Tuning a minibinder against a bacterial KTSC domain protein

The target is a bacterial protein containing a KTSC domain. Its binding site combines a largely polar helix, neighbouring loops and hydrophobic side chains on the strands.

Target sequence: MTPYRNLAGNSGVSAFEIRDDSIEVRFANGVTYLYDYGTPGRAHVEQMKRHARAGRGLSSYISQERPPYAAKSDH

Starting binder, 73 residues: MSEERKKQLRKMAKAMFLEYIENYPEKSYEEIKSSLKLFFDRMFADSEEEKEVIDSVYDELREMYEEFKRANS

Here is the predicted structure of the unmutated complex.
Amino acid sequence: MTPYRNLAGNSGVSAFEIRDDSIEVRFANGVTYLYDYGTPGRAHVEQMKRHARAGRGLSSYISQERPPYAAKSDH
Amino acid sequence: MSEERKKQLRKMAKAMFLEYIENYPEKSYEEIKSSLKLFFDRMFADSEEEKEVIDSVYDELREMYEEFKRANS
């Protein structure tokens, strides 16, 4: 996974992985969520990719918009 | 649960709360708390211990919210 830059310094996200039709987001406690074009859909996934690449706002986007995830992993 | 894990969970919750306030300053404390509680309850659906640790933070978050508002008024 790619380390999340966390430019604002106030994020619960630690890492992400961008693929063509998905993004995986890992939180500081190790929980990882998969978001893909099936769930929550393209609009959410692409917005999350923008935040992930920017290093800002990914955690607040997820907590505010609460997009459903396609899969969850505690590994 | 170890004390180190409890500290990590509290730190994560506070960090997410601060980012939320900074990016959505128009939201009330109650709106932010409700969104975060829904997010964490889902993340820890299978763990009462982790939920209890997170629940213990919300009173402190109200104080942090009020301090943030005073500093930015």

Binder helix 1 lies along target N10, G12 and the helix around S60, while binder helix 2 covers target F27, V31 and Y33. All structures and binding outcomes here are predictions drawn from modelled interfaces, not measurements. Each design is compared with the template, the best design so far, from which it is made.

What does N23D, in binder helix 1, do to the starting design?

Prediction: Computed binding stays about level, and the template is unchanged. Aspartate keeps asparagine's hydrogen bond to target S60 and also packs against it. Elsewhere, binder E19 loses a hydrogen bond to that serine, so gains and losses may cancel.

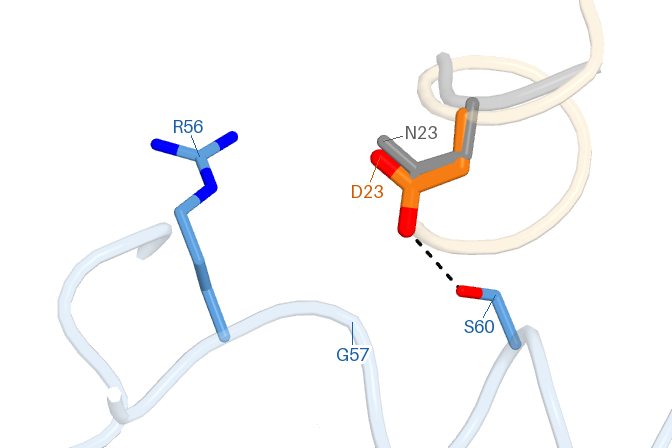
N23D with target R56, G57 and S60, showing the old side chain in gray, the new one in orange and target residues in blue. The close-ups each come from a single predicted structure, whose polar contacts are dashed; some don't hold up in repeat predictions, and the text doesn't count them.

How does helix 2 take S35L together with L36F?

Prediction: The pair is expected to reduce affinity. Both original residues graze target S63, and binder S35 also brushes target R66. The replacements add hydrophobic bulk beside polar groups, but no reliable bound arrangement emerges to show whether that is the cause.

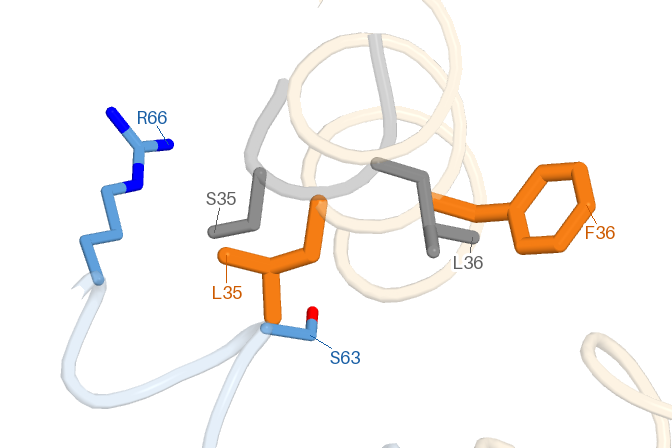
S35L and L36F beside target S63 and R66.

What about a tryptophan in each helix, with L9W and S35W?

Prediction: Computed binding goes down. Binder L9 only skims target N29, as binder S35 does target S63 and R66. Large rings may be hard to fit at these margins, though the new complex is too uncertain to tell.

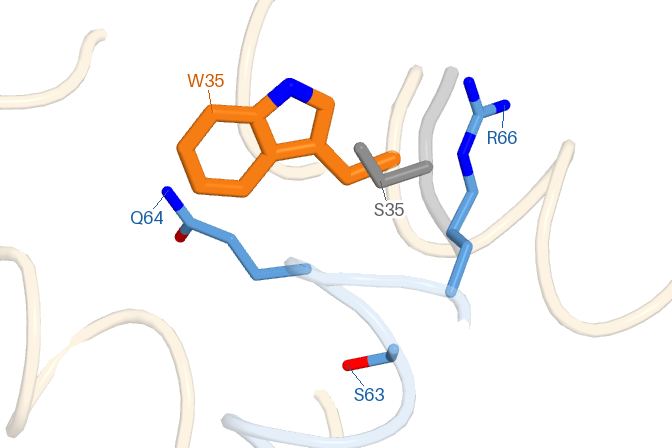
S35W near target S63, Q64 and R66.

What happens with Y24F in the loop between the helices and L36F in helix 2?

Prediction: This design is predicted to weaken binding. Binder Y24 rests against target S60 and Q64, while binder L36 hardly reaches target S63. One mutation removes a hydroxyl and the other adds a ring, leaving the new contacts uncertain. Both designs containing L36F fare worse, but neither isolates it.

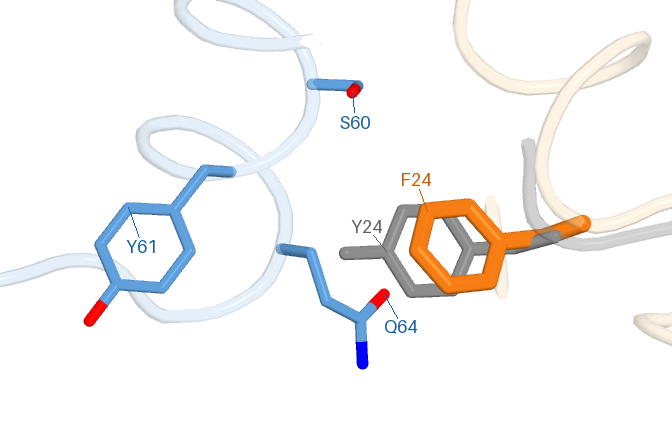
Y24F with target S60, Y61 and Q64.

How do E22S in helix 1 and L38W in helix 2 fare?

Prediction: Together they are expected to hurt. Binder E22 hydrogen-bonds to target N10, and binder L38 leans on target R66. Serine may be too short and tryptophan too bulky, but without a dependable model of the complex these remain guesses.

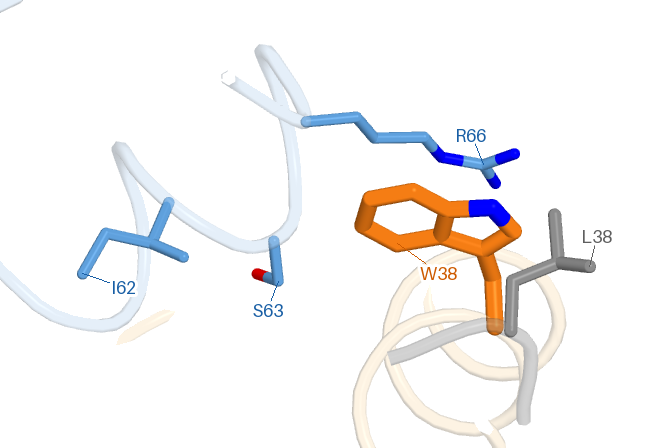
L38W near target I62, S63 and R66.

What follows from F44V alone, at the end of helix 2?

Prediction: The modelled interface deteriorates, and the binder's placement becomes unclear. The phenylalanine makes only glancing contact with target N29, which does not explain the loss. Its ring may instead support the binder's own fold.

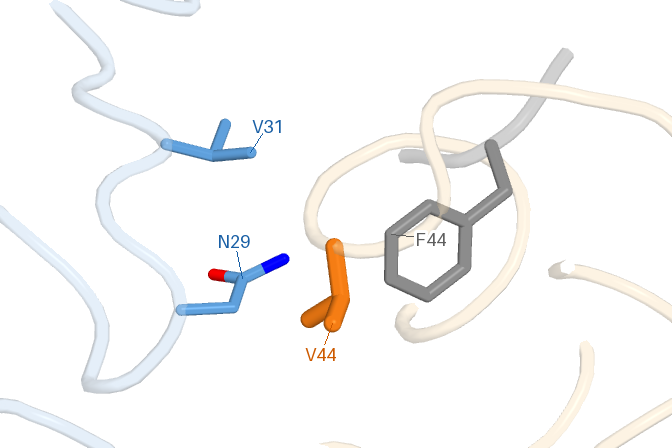
F44V, laid onto the earlier design's pose, with target N29 and V31.

What if M12Q in helix 1 accompanies Y24H in the loop?

Prediction: Computed binding goes down sharply. Binder M12 packs against target A28 and N29, and binder Y24 against target S60 and Q64. A polar amide and a smaller ring could each erode that packing, although their contacts cannot be assigned with confidence.

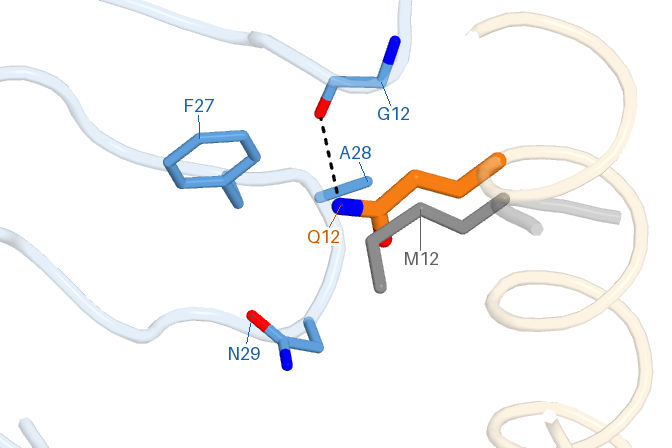
M12Q with target G12, F27, A28 and N29.

How does helix 1 respond to M16R?

Prediction: The mutation is expected to reduce affinity greatly. Methionine lies against target G12 and F27, while the arginine design has no trustworthy placement. A longer, charged side chain probably suits this nonpolar spot poorly.

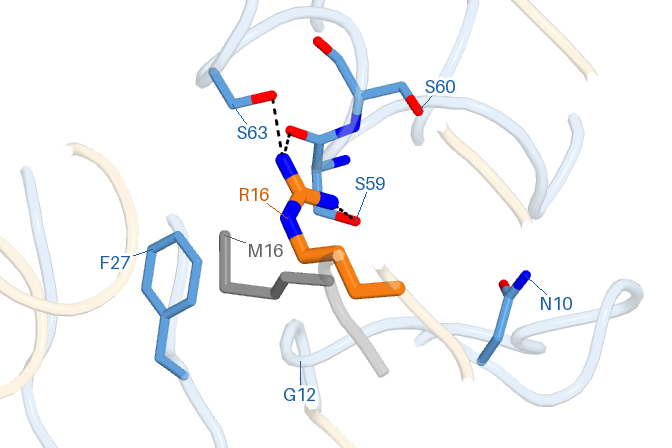
M16R among target N10, G12, F27, S59, S60 and S63.

What comes of pairing E22D in helix 1 with L36K in helix 2?

Prediction: The modelled interface deteriorates badly. Shortening binder E22 could break its hydrogen bond to target N10. Binder L36 scarcely meets target S63, so a charge there might instead disturb packing within the binder. The bound structure is too uncertain to check either idea.

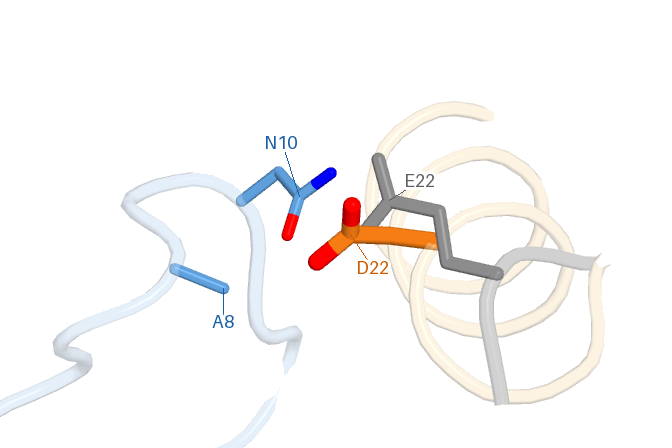
E22D beside target A8 and N10.

What does R42K do in helix 2?

Prediction: It is predicted to strengthen binding, and this design becomes the template. Arginine packs against target Y69, whereas lysine, smaller but still positive, just brushes target K72. Binder A15 also loses contact with target N10, and binder E19 a hydrogen bond to target S60, so the contacts do not explain the gain.

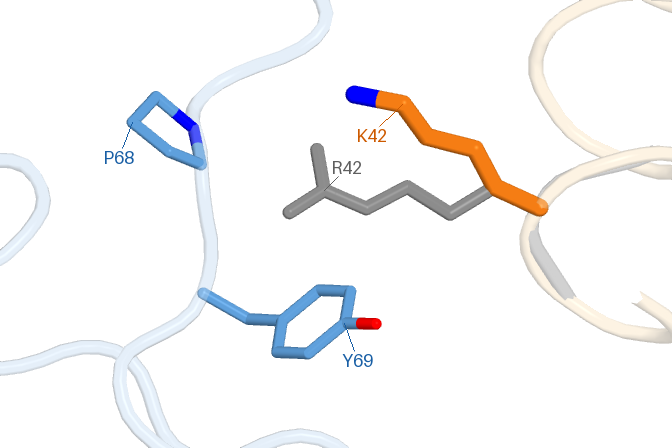
R42K with target P68 and Y69.

With K42 in place, what do the helix 1 neighbours E19D and Y20N bring?

Prediction: Computed binding goes up markedly, and both mutations join the template. Binder E19 spans target N10, G57, S59 and S60; the shorter aspartate keeps only the packing on N10 and a hydrogen bond to the S60 backbone. At binder position 20, asparagine retains tyrosine's packing against target Q64, adds target S60, and hydrogen-bonds to target S63 instead of Q64.

The binder loop also gains hydrogen bonds, from its Y24 to target E65 and its K27 to target Q64. Shorter polar side chains may let the binder settle better against the target helix, though neither mutation can be credited alone.

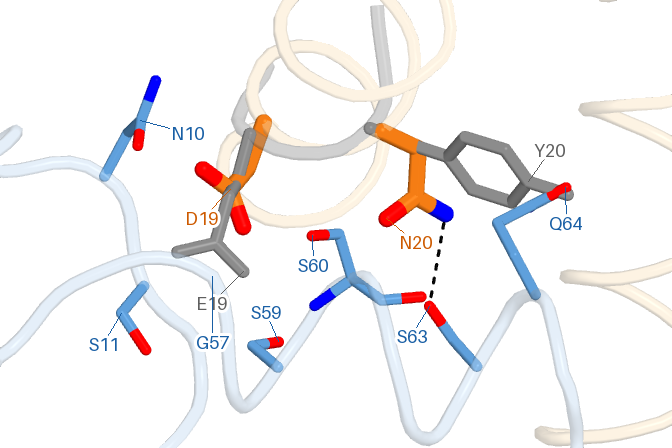
E19D and Y20N with target N10, S11, G57, S59, S60, S63 and Q64.

How does this template take M16I and N23D, both in helix 1?

Prediction: They are expected to hurt substantially. Isoleucine still touches target G12 and F27, and binder D23 keeps the hydrogen bond to target S60 while adding a salt bridge to target R56. However, binder D19 loses its hold on target N10 and the S60 backbone. Isoleucine's branching near the backbone may shift the helix, but its effect is not isolated.

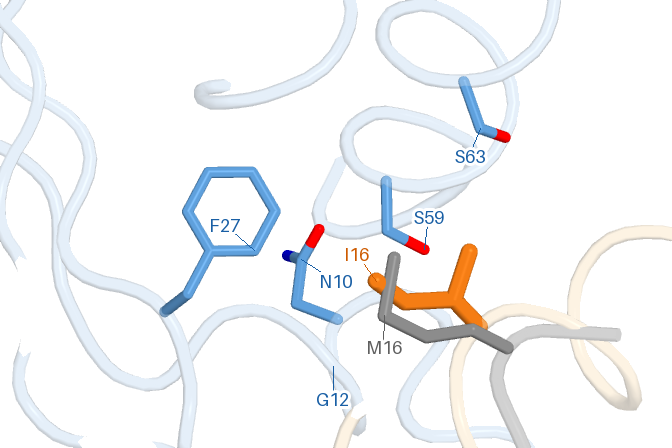
M16I among target N10, G12, F27, S59 and S63.

And M16L on its own?

Prediction: This mutation is predicted to weaken binding greatly. Leucine preserves contact with target G12 and F27 and adds target S59, yet binder I32 and S35, on the other helix, lose contact with target Q64. Taken with the arginine and isoleucine designs, this suggests that the position needs a flexible, unbranched, nonpolar chain.

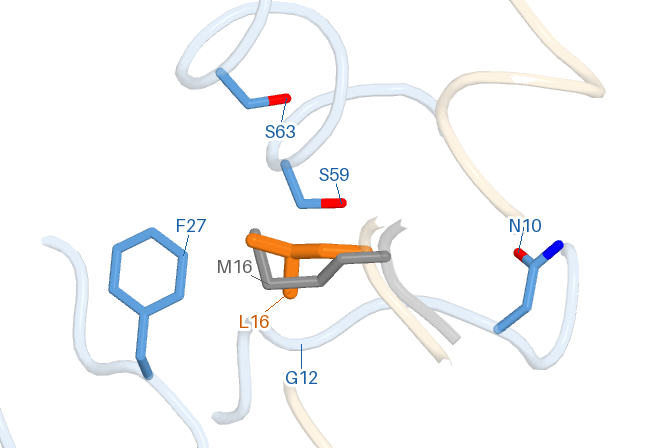
M16L with target N10, G12, F27, S59 and S63.

What is the effect of Y24H in the loop with L38D in helix 2?

Prediction: Computed binding drops steeply. Histidine stays against target Q64 but loses tyrosine's packing on target S60 and hydrogen bond to target E65. Aspartate keeps leucine's contact with target R66 and adds a salt bridge. That pairing may not repay the lost loop contacts or aspartate's poor tendency to form helices.

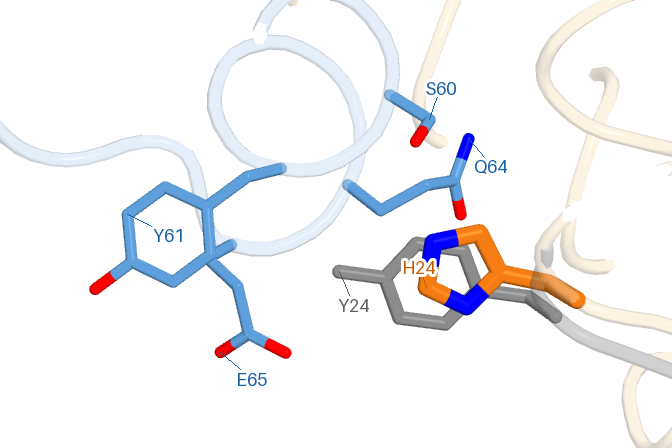
Y24H beside target S60, Y61, Q64 and E65.

Where do I32L and F39W, both in helix 2, lead?

Prediction: The modelled interface deteriorates severely. Leucine keeps isoleucine's backbone hydrogen bond with target Q64 but not its packing. Tryptophan, like phenylalanine, meets target F27, I62, S63 and R66, but misses target Y33, and binder M43 loses target V31. The larger ring may fit this hydrophobic patch less well, although I32L could share the blame.

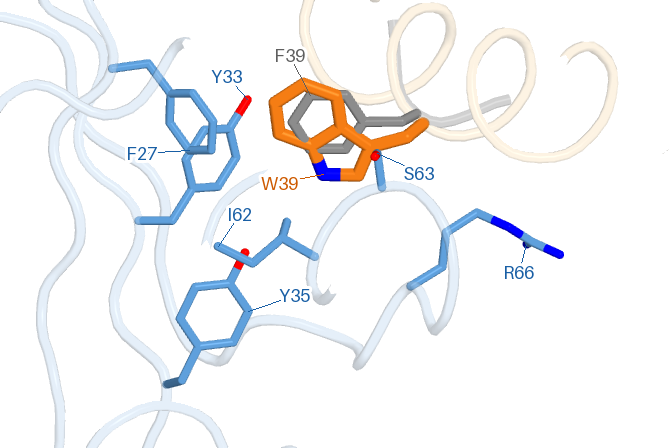
F39W among target F27, Y33, Y35, I62, S63 and R66.

What does L36V alone do to helix 2?

Prediction: It is expected to reduce affinity considerably. Leucine grazes target S63 and Q64, and valine only S63. Despite some gains elsewhere, binder M16 loses target G12 and binder I32 loses its backbone hydrogen bond with target Q64. Leucine may help position the binder's helices, which would also fit the phenylalanine and lysine designs.

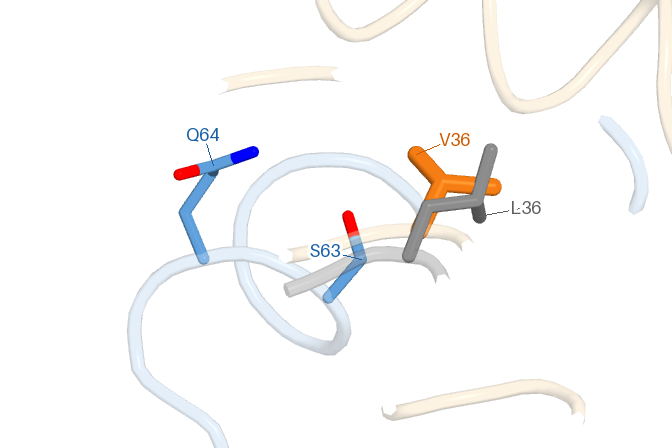
L36V near target S63 and Q64.

What happens when N23D comes with A45E, in the loop after helix 2?

Prediction: The pair is expected to enhance affinity, and both mutations enter the template. Aspartate keeps asparagine's packing and hydrogen bond with target S60, while glutamate lightly touches target Y69, where alanine has no steady contact. Backbone hydrogen bonds between binder D19 and target S60 and between binder K42 and target K72 disappear, so contacts explain little. Added negative charge may suit the site's basic residues. N23D makes little difference in the starting design, but that different setting cannot isolate A45E.

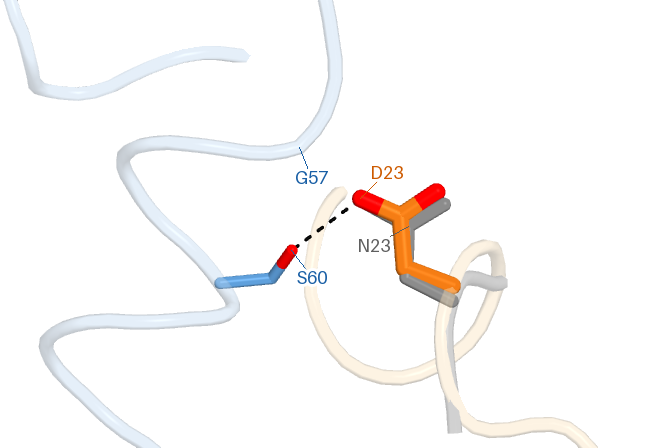
N23D with target G57 and S60.

How does M43Q in helix 2 fare?

Prediction: Computed binding falls a long way. Methionine packs against target F27, V31 and Y33. Glutamine keeps the backbone hydrogen bond with target K72, touches target Y33 and Y69 and hydrogen-bonds to Y33, but gives up F27 and V31. The polar gain apparently cannot replace the hydrophobic packing.

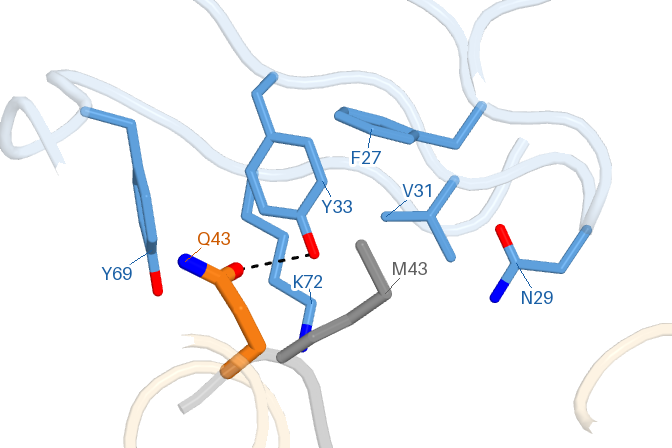
M43Q among target F27, N29, V31, Y33, Y69 and K72.

What results from M12I in helix 1 and Y24N in the following loop?

Prediction: This design is predicted to weaken binding substantially. Isoleucine retains methionine's contacts with target A28 and N29. Asparagine hardly reaches target S60 and Q64 and lacks tyrosine's hydrogen bond to target E65. The missing ring is the likelier cause, though the mutations are not tested separately.

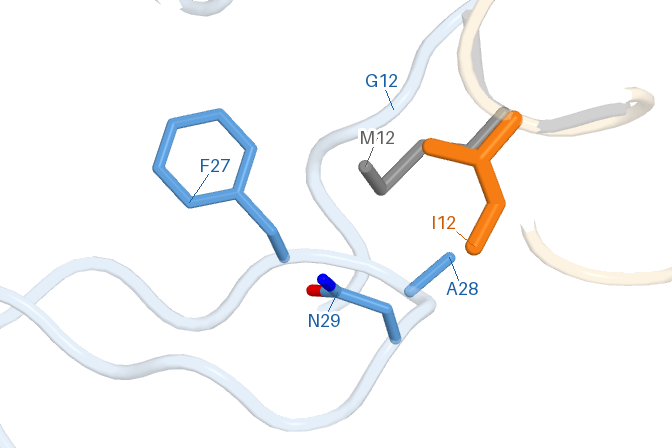
M12I with target G12, F27, A28 and N29.

The best design overall carries E19D, Y20N, N23D, R42K and A45E. Its predicted binding is far stronger than the starting design's, and its interface is modelled with confidence.

Final sequence: MSEERKKQLRKMAKAMFLDNIEDYPEKSYEEIKSSLKLFFDKMFEDSEEEKEVIDSVYDELREMYEEFKRANS

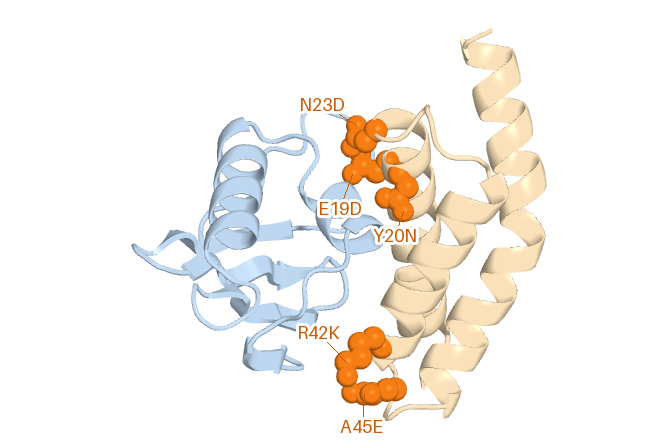
The whole final complex, with the target pale blue, the binder pale orange and side chains that differ from the start as orange spheres.

Against this target, the predictions favor close-fitting hydrophobic side chains beside a polar network. Binder F39 and M43 cover the patch around target F27 and Y33, binder M16 sits on target G12, and binder M12 meets target A28 and N29. Toward target N10, S60, S63 and Q64, they favor the short polar binder pair D19 and N20, with tyrosine kept at binder position 24 to reach target E65. At the edges, they favor binder K42, and D23 together with E45.

The predictions argue against branching or charge at binder position 16, a polar amide at 43, and valine in place of binder L36 or F44, however little those residues touch the target. Replacing binder Y24 or enlarging F39 also looks unfavorable, though only paired mutations support this. A new salt bridge or hydrogen bond is no assurance of better computed binding when established packing is lost.